# Substitutions in a nanobody against a DUF3088 protein

The target is a DUF3088 domain-containing protein from Pseudomonadota.

Target sequence: MTFDAASKPILFLLDREFEDGQIPGQRFFCRHSLLLEGALSSIDGLDAQLDVRRIGFARPRREVIAEIGEQDQSLPKLVLPQGVRSELASGAHQDRQYISGAEPILAALNGLLGIPVAHP

Starting nanobody, numbered sequentially: QGQLVESGGGLVQPGGSLRLSCADAGDTYIVNYMAWYRQAPGKERELVARINIVGATKYADFVKGRFTISRDNAKSTLYLQMNSLKPEDTAMYYCARAVTLKSTLKTKLYWGQGTRVTVSA

Computed backbone of the complex, before any changes:
């Protein structure tokens, strides 16, 4: 019996708290990344199935660039491993697809991993 | 998207084994989780087992270690190895693949035509 599994998708989030150089003296959180932080802490087993990486606010976001190139560094981002595709992909880099935005990411995780559906 | 075609069903005595297969014609990529469901006459379809893209599995309580779900992505084929079969396992068995609609962000199941399993004493 052959078993075949993909590598873990990468979930890029902004750091939980950060500064914005264009608005000095103030600290921020990202509402969209926070939604995914909530899912990670609340859904059993989800964090173990993802490679979660937290990224600083300032550009260039080098770790993101290393995986999907310079064109779309926006966060949160779900980066699919080679050989995995999603109907919700917003773009691709060297045949690796990625998904932008917290709501499309949650929907993709439901399809890819089978996590519960986000209640409307 | 491709059509799901189940095979491997048949008549078997209690205690016997069957291996169900589901071919996903079309592409070689891992797309979404896949599952086996079953439906006995007059009953609702119920989950038997599912497997997601990273290989994590979930089994219905009635399986009790008797069945094993697996996937061969190179062949675009889903399997269900069924051991220690009982008469209550008699049902039509369906392959399902999750499909997430971009326009609504809702996931629906796409079904095969089914393969019959009969376990008779």
């Amino acid at each position: 019996m052959t078993f075949d599994a993909a590598s873990k998708p990468i979930l890029f989030l902004l750091d939980r708290e950060f500064e914005d150089g264009q608005i000095p003296g103030q600290r921020f959180f990202c509402r969209h990344s926070l939604l995914l932080e909530g899912a990670l802490s609340s859904i059993d087993g989800l964090d173990a199935q993802l490679d979660v990486r937290r990224i600083g606010f300032a550009r260039p976001r080098r770790e993101v660039i290393a995986e999907i190139g310079e064109q779309d560094q926006s966060l949160p981002k779900l980066v699919l491993p080679q050989g995995v595709r999603s109907e919700l992909a917003s773009g691709a880099h060297q045949d690796r697809q990625y998904i932008s935005g917290a709501e499309p990411i949650l929907a993709a995780l439901n399809g890819l991993l089978g996590i519960p559906v986000a209640h409307p | 998207q491709g059509q799901l075609v189940e095979s491997g069903g048949g008549l078997v005595q209690p205690g016997g084994s069957l291996r169900l297969s589901c071919a996903d014609a079309g592409d070689t990529y891992i797309v979404n989780y896949m599952a086996w469901y079953r439906q006995a006459p007059g009953k609702e379809r119920e989950l038997v087992a599912r497997i997601n893209i990273v290989g994590a599995t979930k089994y219905a309580d009635f399986v009790k270690g008797r069945f094993t779900i697996s996937r061969d992505n190179a062949k675009s084929t889903l399997y269900l190895q069924m051991n220690s079969l009982k008469p209550e396992d008699t049902a039509m068995y369906y392959c399902a693949r999750a499909v997430t609609l971009k326009s609504t962000l809702k996931t629906k199941l796409y079904w095969g035509q089914g393969t019959r399993v009969t376990v008779s004493a």

All structures and effects on binding described here are computed predictions, not measurements.

## I30V/T100Y

Ile30 in CDR1 rests on target Val84 and forms backbone hydrogen bonds with Gly83 and Arg85, while Thr100 in CDR3 touches target Leu88. The mutant is predicted to destabilize the complex greatly, and the starting design stays.

Tyr100 adds contact with target Ala107, but Val30 only grazes Gly83, and binder Asn32 loses its hydrogen bonds. A loosened CDR1 is the likely cost, though either substitution could cause it.

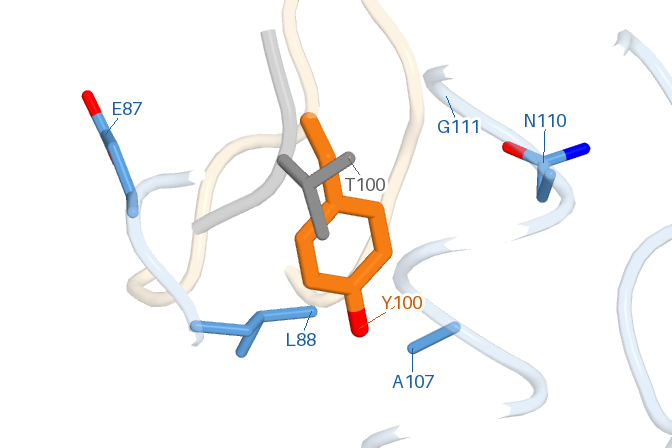
T100Y near target Leu88 and Ala107, with the old side chain gray, the new one orange and target residues blue. Throughout, dashed lines are the polar contacts of just the one model drawn; the description keeps to bonds found in a majority of the models.

## V31T/L105F

Val31 in CDR1 skims target Arg85, Glu87 and Leu112; Leu105 in CDR3 lies against target Leu88, Glu103, Pro104 and Ala107. Predicted binding is stronger, and this becomes the best design so far.

Thr31 remains peripheral, Phe105 keeps leucine's partners, and binder Ile53 gains target Pro9. The ring may cover its largely nonpolar patch more fully, although the two substitutions are not tested separately.

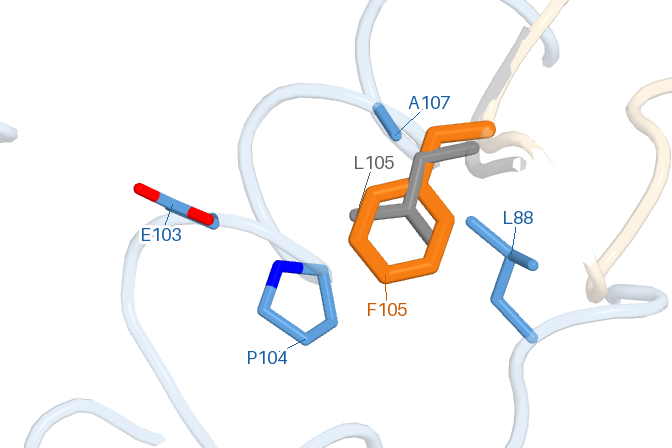
L105F with target Leu88, Glu103, Pro104 and Ala107.

## T100V

Thr100 in CDR3 leans on target Leu88. Valine is predicted to stabilize the complex and is carried forward.

Val100 keeps that contact and gains a backbone hydrogen bond to target Glu87, while binder Ile53 leaves target Val84. Exchanging a hydroxyl for a methyl preserves shape and may suit the neighboring leucine, at least in this background.

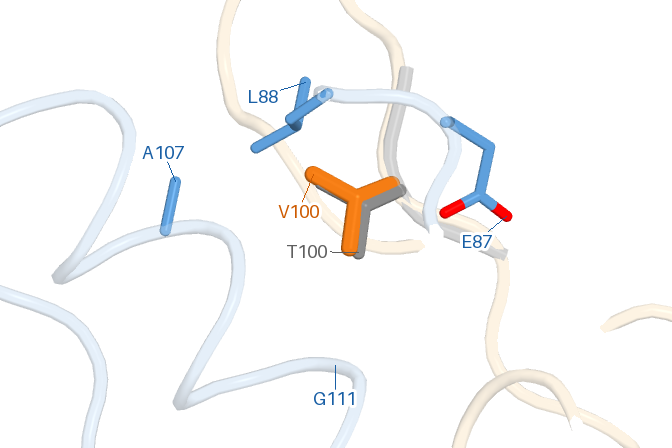
T100V with target Glu87, Leu88, Ala107 and Gly111.

## R50H/N52Y

In CDR2, Arg50 brushes target Gly114, and Asn52 hydrogen-bonds to target Gln49 and the Leu113 backbone. The mutant is a far poorer predicted binder and is dropped.

No reliable bound arrangement emerges, so new contacts cannot be assigned. Tyrosine may be too bulky for asparagine's polar niche, but histidine could also contribute.

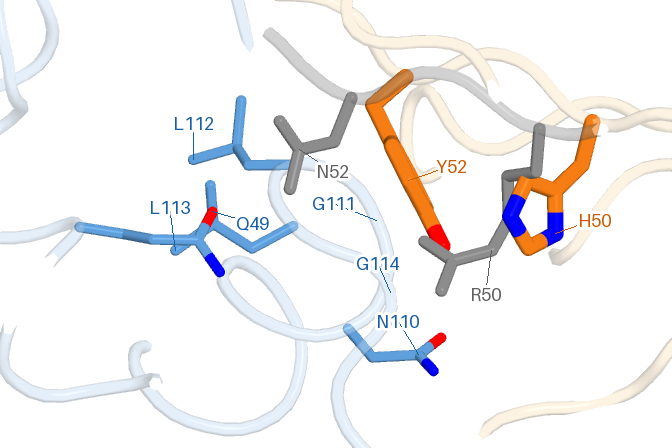
N52Y and R50H with target Gln49, Leu113 and Gly114.

## N32D/F105Y

Asn32 in CDR1 touches target Gly111 and hydrogen-bonds to Glu87 and the Leu112 backbone; Phe105 in CDR3 covers the patch around target Pro104. Predicted binding is much weaker, so neither substitution is kept.

Tyr105 retains the ring's partners, but Asp32 and binder Val100 both lack the bond to target Glu87. A backbone bond from framework Arg71 to target Asp4 also disappears. Aspartate plausibly repels Glu87 where the amide could donate a hydrogen bond, though the tyrosine hydroxyl may carry its own cost.

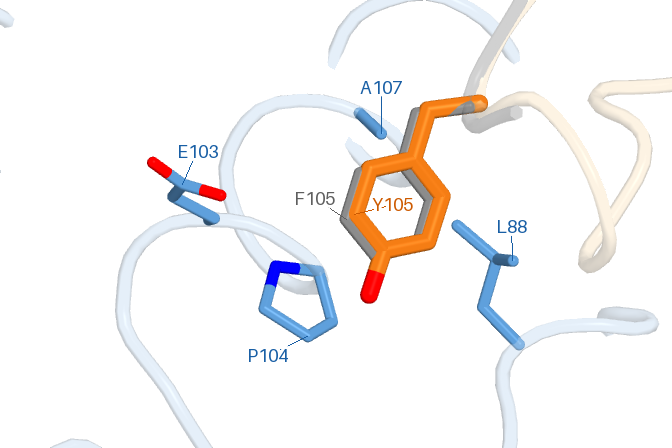
F105Y with target Leu88, Glu103, Pro104 and Ala107.

## Y33F/A56F/K102L

Tyr33 in CDR1 lies over target Gly111 and Gly114, Ala56 in CDR2 just reaches target Gln49, and Lys102 in CDR3 rests on target Leu88. This mutant is expected to be a weaker binder and is set aside.

Phe33 and Leu102 preserve the earlier contacts, and Phe56 settles against Gln49. The contacts do not explain the decline.

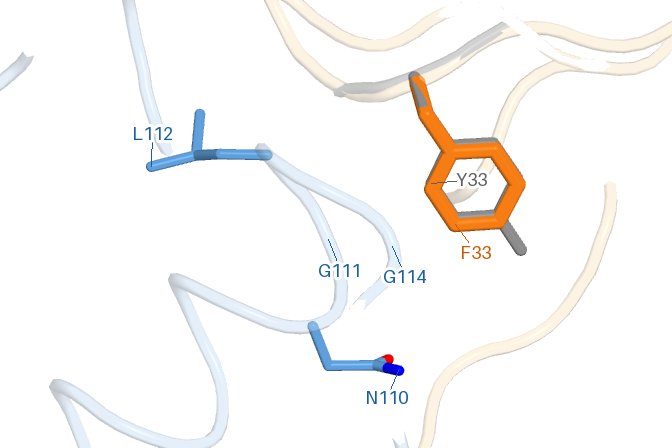
Y33F with target Asn110, Gly111, Leu112 and Gly114.

## I30M

Ile30 holds CDR1 against the target loop from Gly83 to Arg85. Methionine is predicted to destabilize the complex, and isoleucine stays.

Met30 makes no persistent contact, and binder Asn32 loses its bond to target Leu112. Isoleucine's branched shape and length probably position the backbone for pairing, which also fits the loss of those bonds in the mutant carrying the shorter valine.

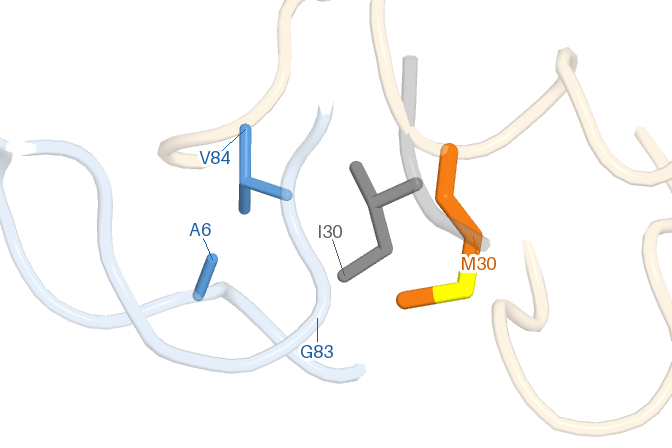
I30M with target Ala6, Gly83 and Val84.

## N32G/N52D/K102R

Asn32 in CDR1 bonds to target Glu87 and Leu112, Asn52 in CDR2 bonds to target Gln49 and Leu113, and Lys102 in CDR3 touches target Leu88. Predicted binding is essentially unchanged, so the best design so far stands.

Gly32 and Asp52 give up the asparagines' hydrogen bonds, whereas Arg102 bonds to the backbone of target Glu87 and Ala89. Gains in CDR3 may offset losses in the other loops.

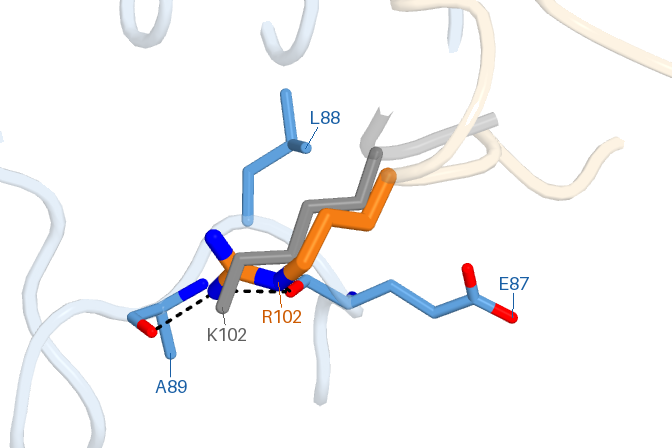
K102R with target Glu87, Leu88 and Ala89.

## V54Y/V100I/T107Q

Val54 in CDR2 contacts target Gln49 and Leu113. In CDR3, Val100 meets target Glu87 and Leu88, and Thr107 hydrogen-bonds to target Asn110. The mutant is expected to be a much weaker binder and is discarded.

Tyr54 trades Gln49 for target Pro9, Ile100 adds target Gly111, and Gln107 loses the bond to Asn110. Binder Ile30 also comes away from its target loop, suggesting that the larger side chains together shift how the nanobody sits.

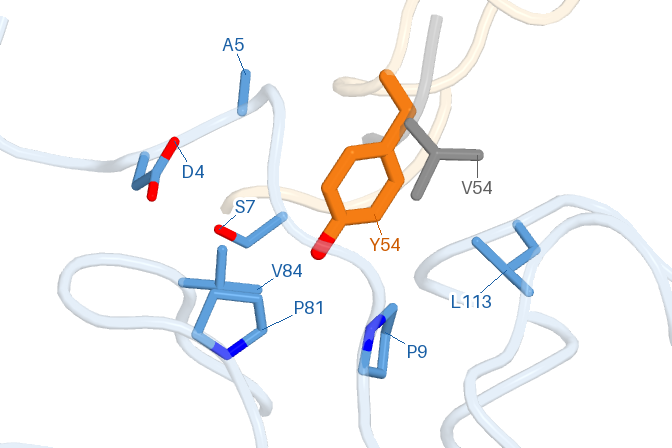
V54Y with target residues including Pro9, Val84 and Leu113.

## I53P

Ile53 in CDR2 nestles among target Pro9, Leu112 and Leu113, with backbone bonds to Ala6 and Leu112. The proline mutant is a poorer predicted binder and is not retained.

Pro53 still touches Leu112 and bonds to Ala6, but loses the other interactions. Proline has no backbone NH to donate and offers less nonpolar reach, which probably accounts for the loss.

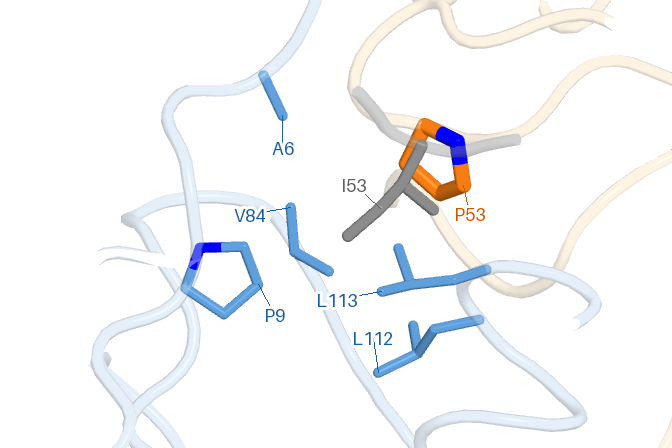
I53P with target Ala6, Pro9, Leu112 and Leu113.

## K102R

Lys102 in CDR3 lies along target Leu88. With arginine, predicted binding is about the same, and the best design so far keeps lysine.

Arg102 holds the leucine contact and adds hydrogen bonds to the backbone of target Glu87 and Ala89. These may only repay the cost of ordering and desolvating a long, charged side chain.

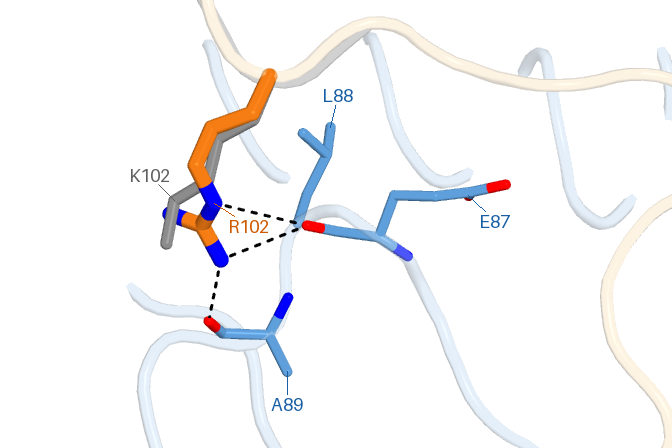
K102R beside target Glu87, Leu88 and Ala89.

## N32G/V100T/K102R

Asn32 in CDR1 links target Glu87 and Leu112. In CDR3, Val100 and Lys102 share target Leu88, and the Val100 backbone bonds to Glu87. The combination is predicted to stabilize the complex and becomes the best design so far.

Gly32 makes little contact, but Thr100 now reaches target Ala107 and Ala108 as well as Leu88. Arg102 bonds to target Glu87 and Ala89, and binder Thr107 gains a bond to the target Gly111 backbone. Since arginine alone is neutral and valine is earlier preferred to threonine, the substitutions appear to depend on one another. Glycine may make room for CDR3 to settle closer.

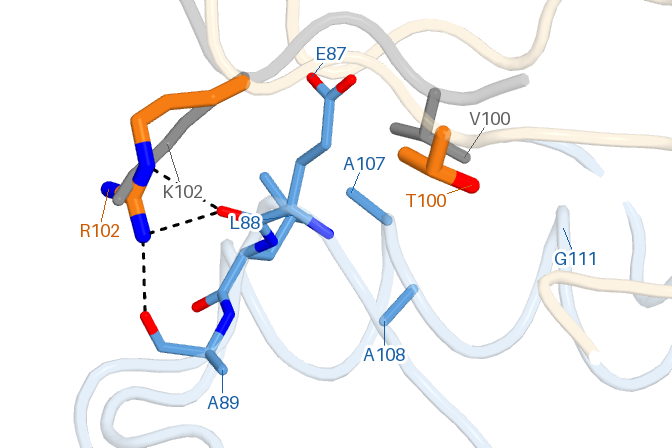
V100T and K102R with target Glu87, Leu88, Ala89, Ala107 and Ala108.

## Y29I/I53D/V99Y

Tyr29 in CDR1 hydrogen-bonds to target Arg85, Ile53 in CDR2 sits among target Val84, Leu112 and Leu113, and Val99 in CDR3 grazes target Glu87. Predicted binding is far weaker, and the mutant is dropped.

Its placement on the target is too uncertain to give contacts. Putting aspartate's charge into a hydrophobic site is a likely cause, though the other substitutions may share responsibility.

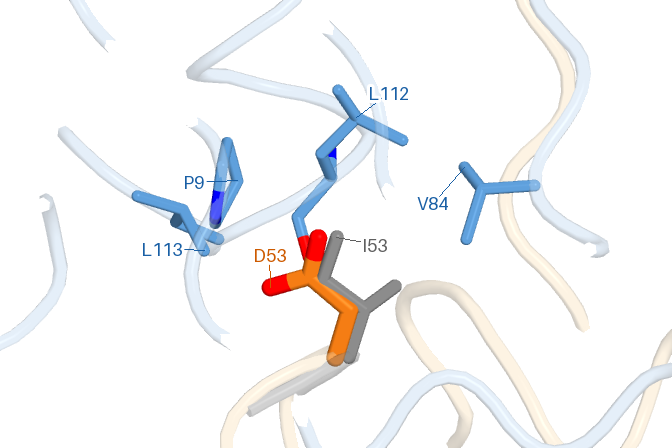
I53D, laid onto the earlier design's pose, with target Pro9, Val84, Leu112 and Leu113.

## T28M/Y29E/A98N

In CDR1, Thr28 skims target Gly83 and Tyr29 lies against target Arg85; Ala98 in CDR3 lightly meets target Gly111. The mutant is a poorer predicted binder and is not adopted.

Met28 finds no lasting partner, Glu29 forms a salt bridge with Arg85, and Asn98 bonds to the Gly111 backbone. Binder Thr107 loses its hold on that same glycine, so the new polar contacts may merely displace better ones.

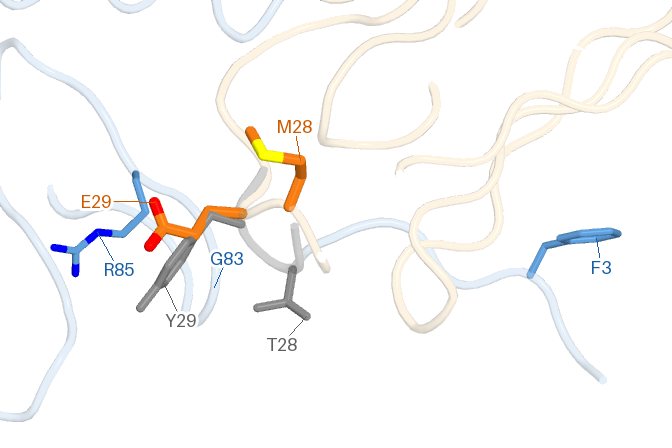
Y29E and T28M with target Phe3, Gly83 and Arg85.

## G32T/Y33F/R50I

In CDR1, Gly32 sits near target Gly111 and Leu112, and Tyr33 covers target Gly111 and Gly114. Arg50 in CDR2 also touches Gly114. These substitutions are predicted to destabilize the complex severely and are rejected.

Thr32 gains nothing, Phe33 adds target Leu113, and Ile50 loses steady contact. Binder Thr107 leaves Gly111, and the Arg102 backbone releases target Glu87. Threonine may crowd CDR3, although Phe33 appears in another disfavored mutant and the effects cannot be separated.

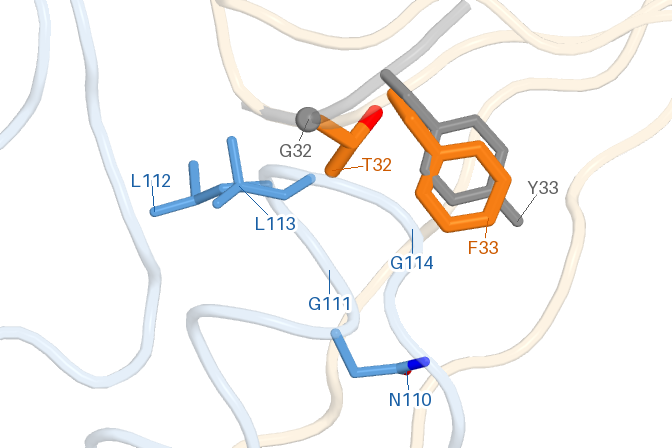
Y33F and G32T with target Gly111, Leu112, Leu113 and Gly114.

## What this target wants from a binder

The best design overall is V31T/N32G/K102R/L105F, with position 100 back at its starting threonine. It is expected to be a much stronger binder than the starting nanobody.

Final sequence: QGQLVESGGGLVQPGGSLRLSCADAGDTYITGYMAWYRQAPGKERELVARINIVGATKYADFVKGRFTISRDNAKSTLYLQMNSLKPEDTAMYYCARAVTLRSTFKTKLYWGQGTRVTVSA

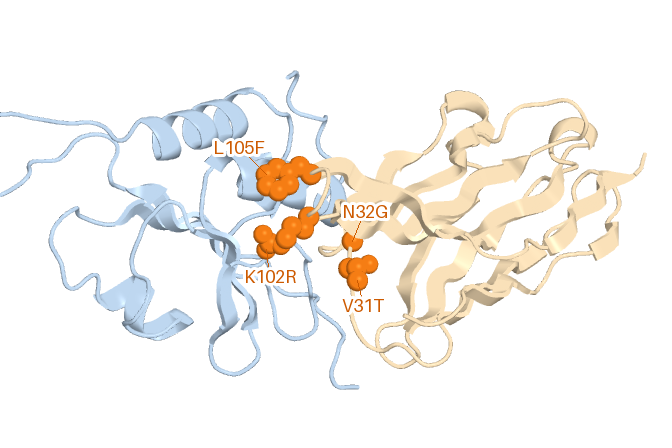
The final complex, with the target pale blue, the binder pale orange and side chains that differ from the start as orange spheres.

The predictions favor hydrogen bonds to the target's backbone, supported by closely fitting nonpolar side chains. In CDR1, Ile30 pairs with the target's Gly83 to Arg85 loop, Tyr29 engages Arg85, and Tyr33 covers Gly111 and Gly114. CDR2 is best served by hydrophobic Ile53 and compact Val54 near target Leu113, with a small amide at position 52 bonding to target Gln49.

In CDR3, the preferred set is Phe105 on the patch around target Pro104, Thr107 bonding to target Asn110 and Gly111, and a small branched residue at position 100. Arg102, which bonds to the target's Glu87 to Ala89 loop, is part of a predicted gain only alongside Gly32 and Thr100.

The predictions disfavor methionine at binder position 30 and proline at 53. Less directly, combined mutants argue against aspartate at 32 or 53 and tyrosine at 52, 54 or 100. An added contact alone is a poor guide, especially when it comes at the expense of existing backbone bonds.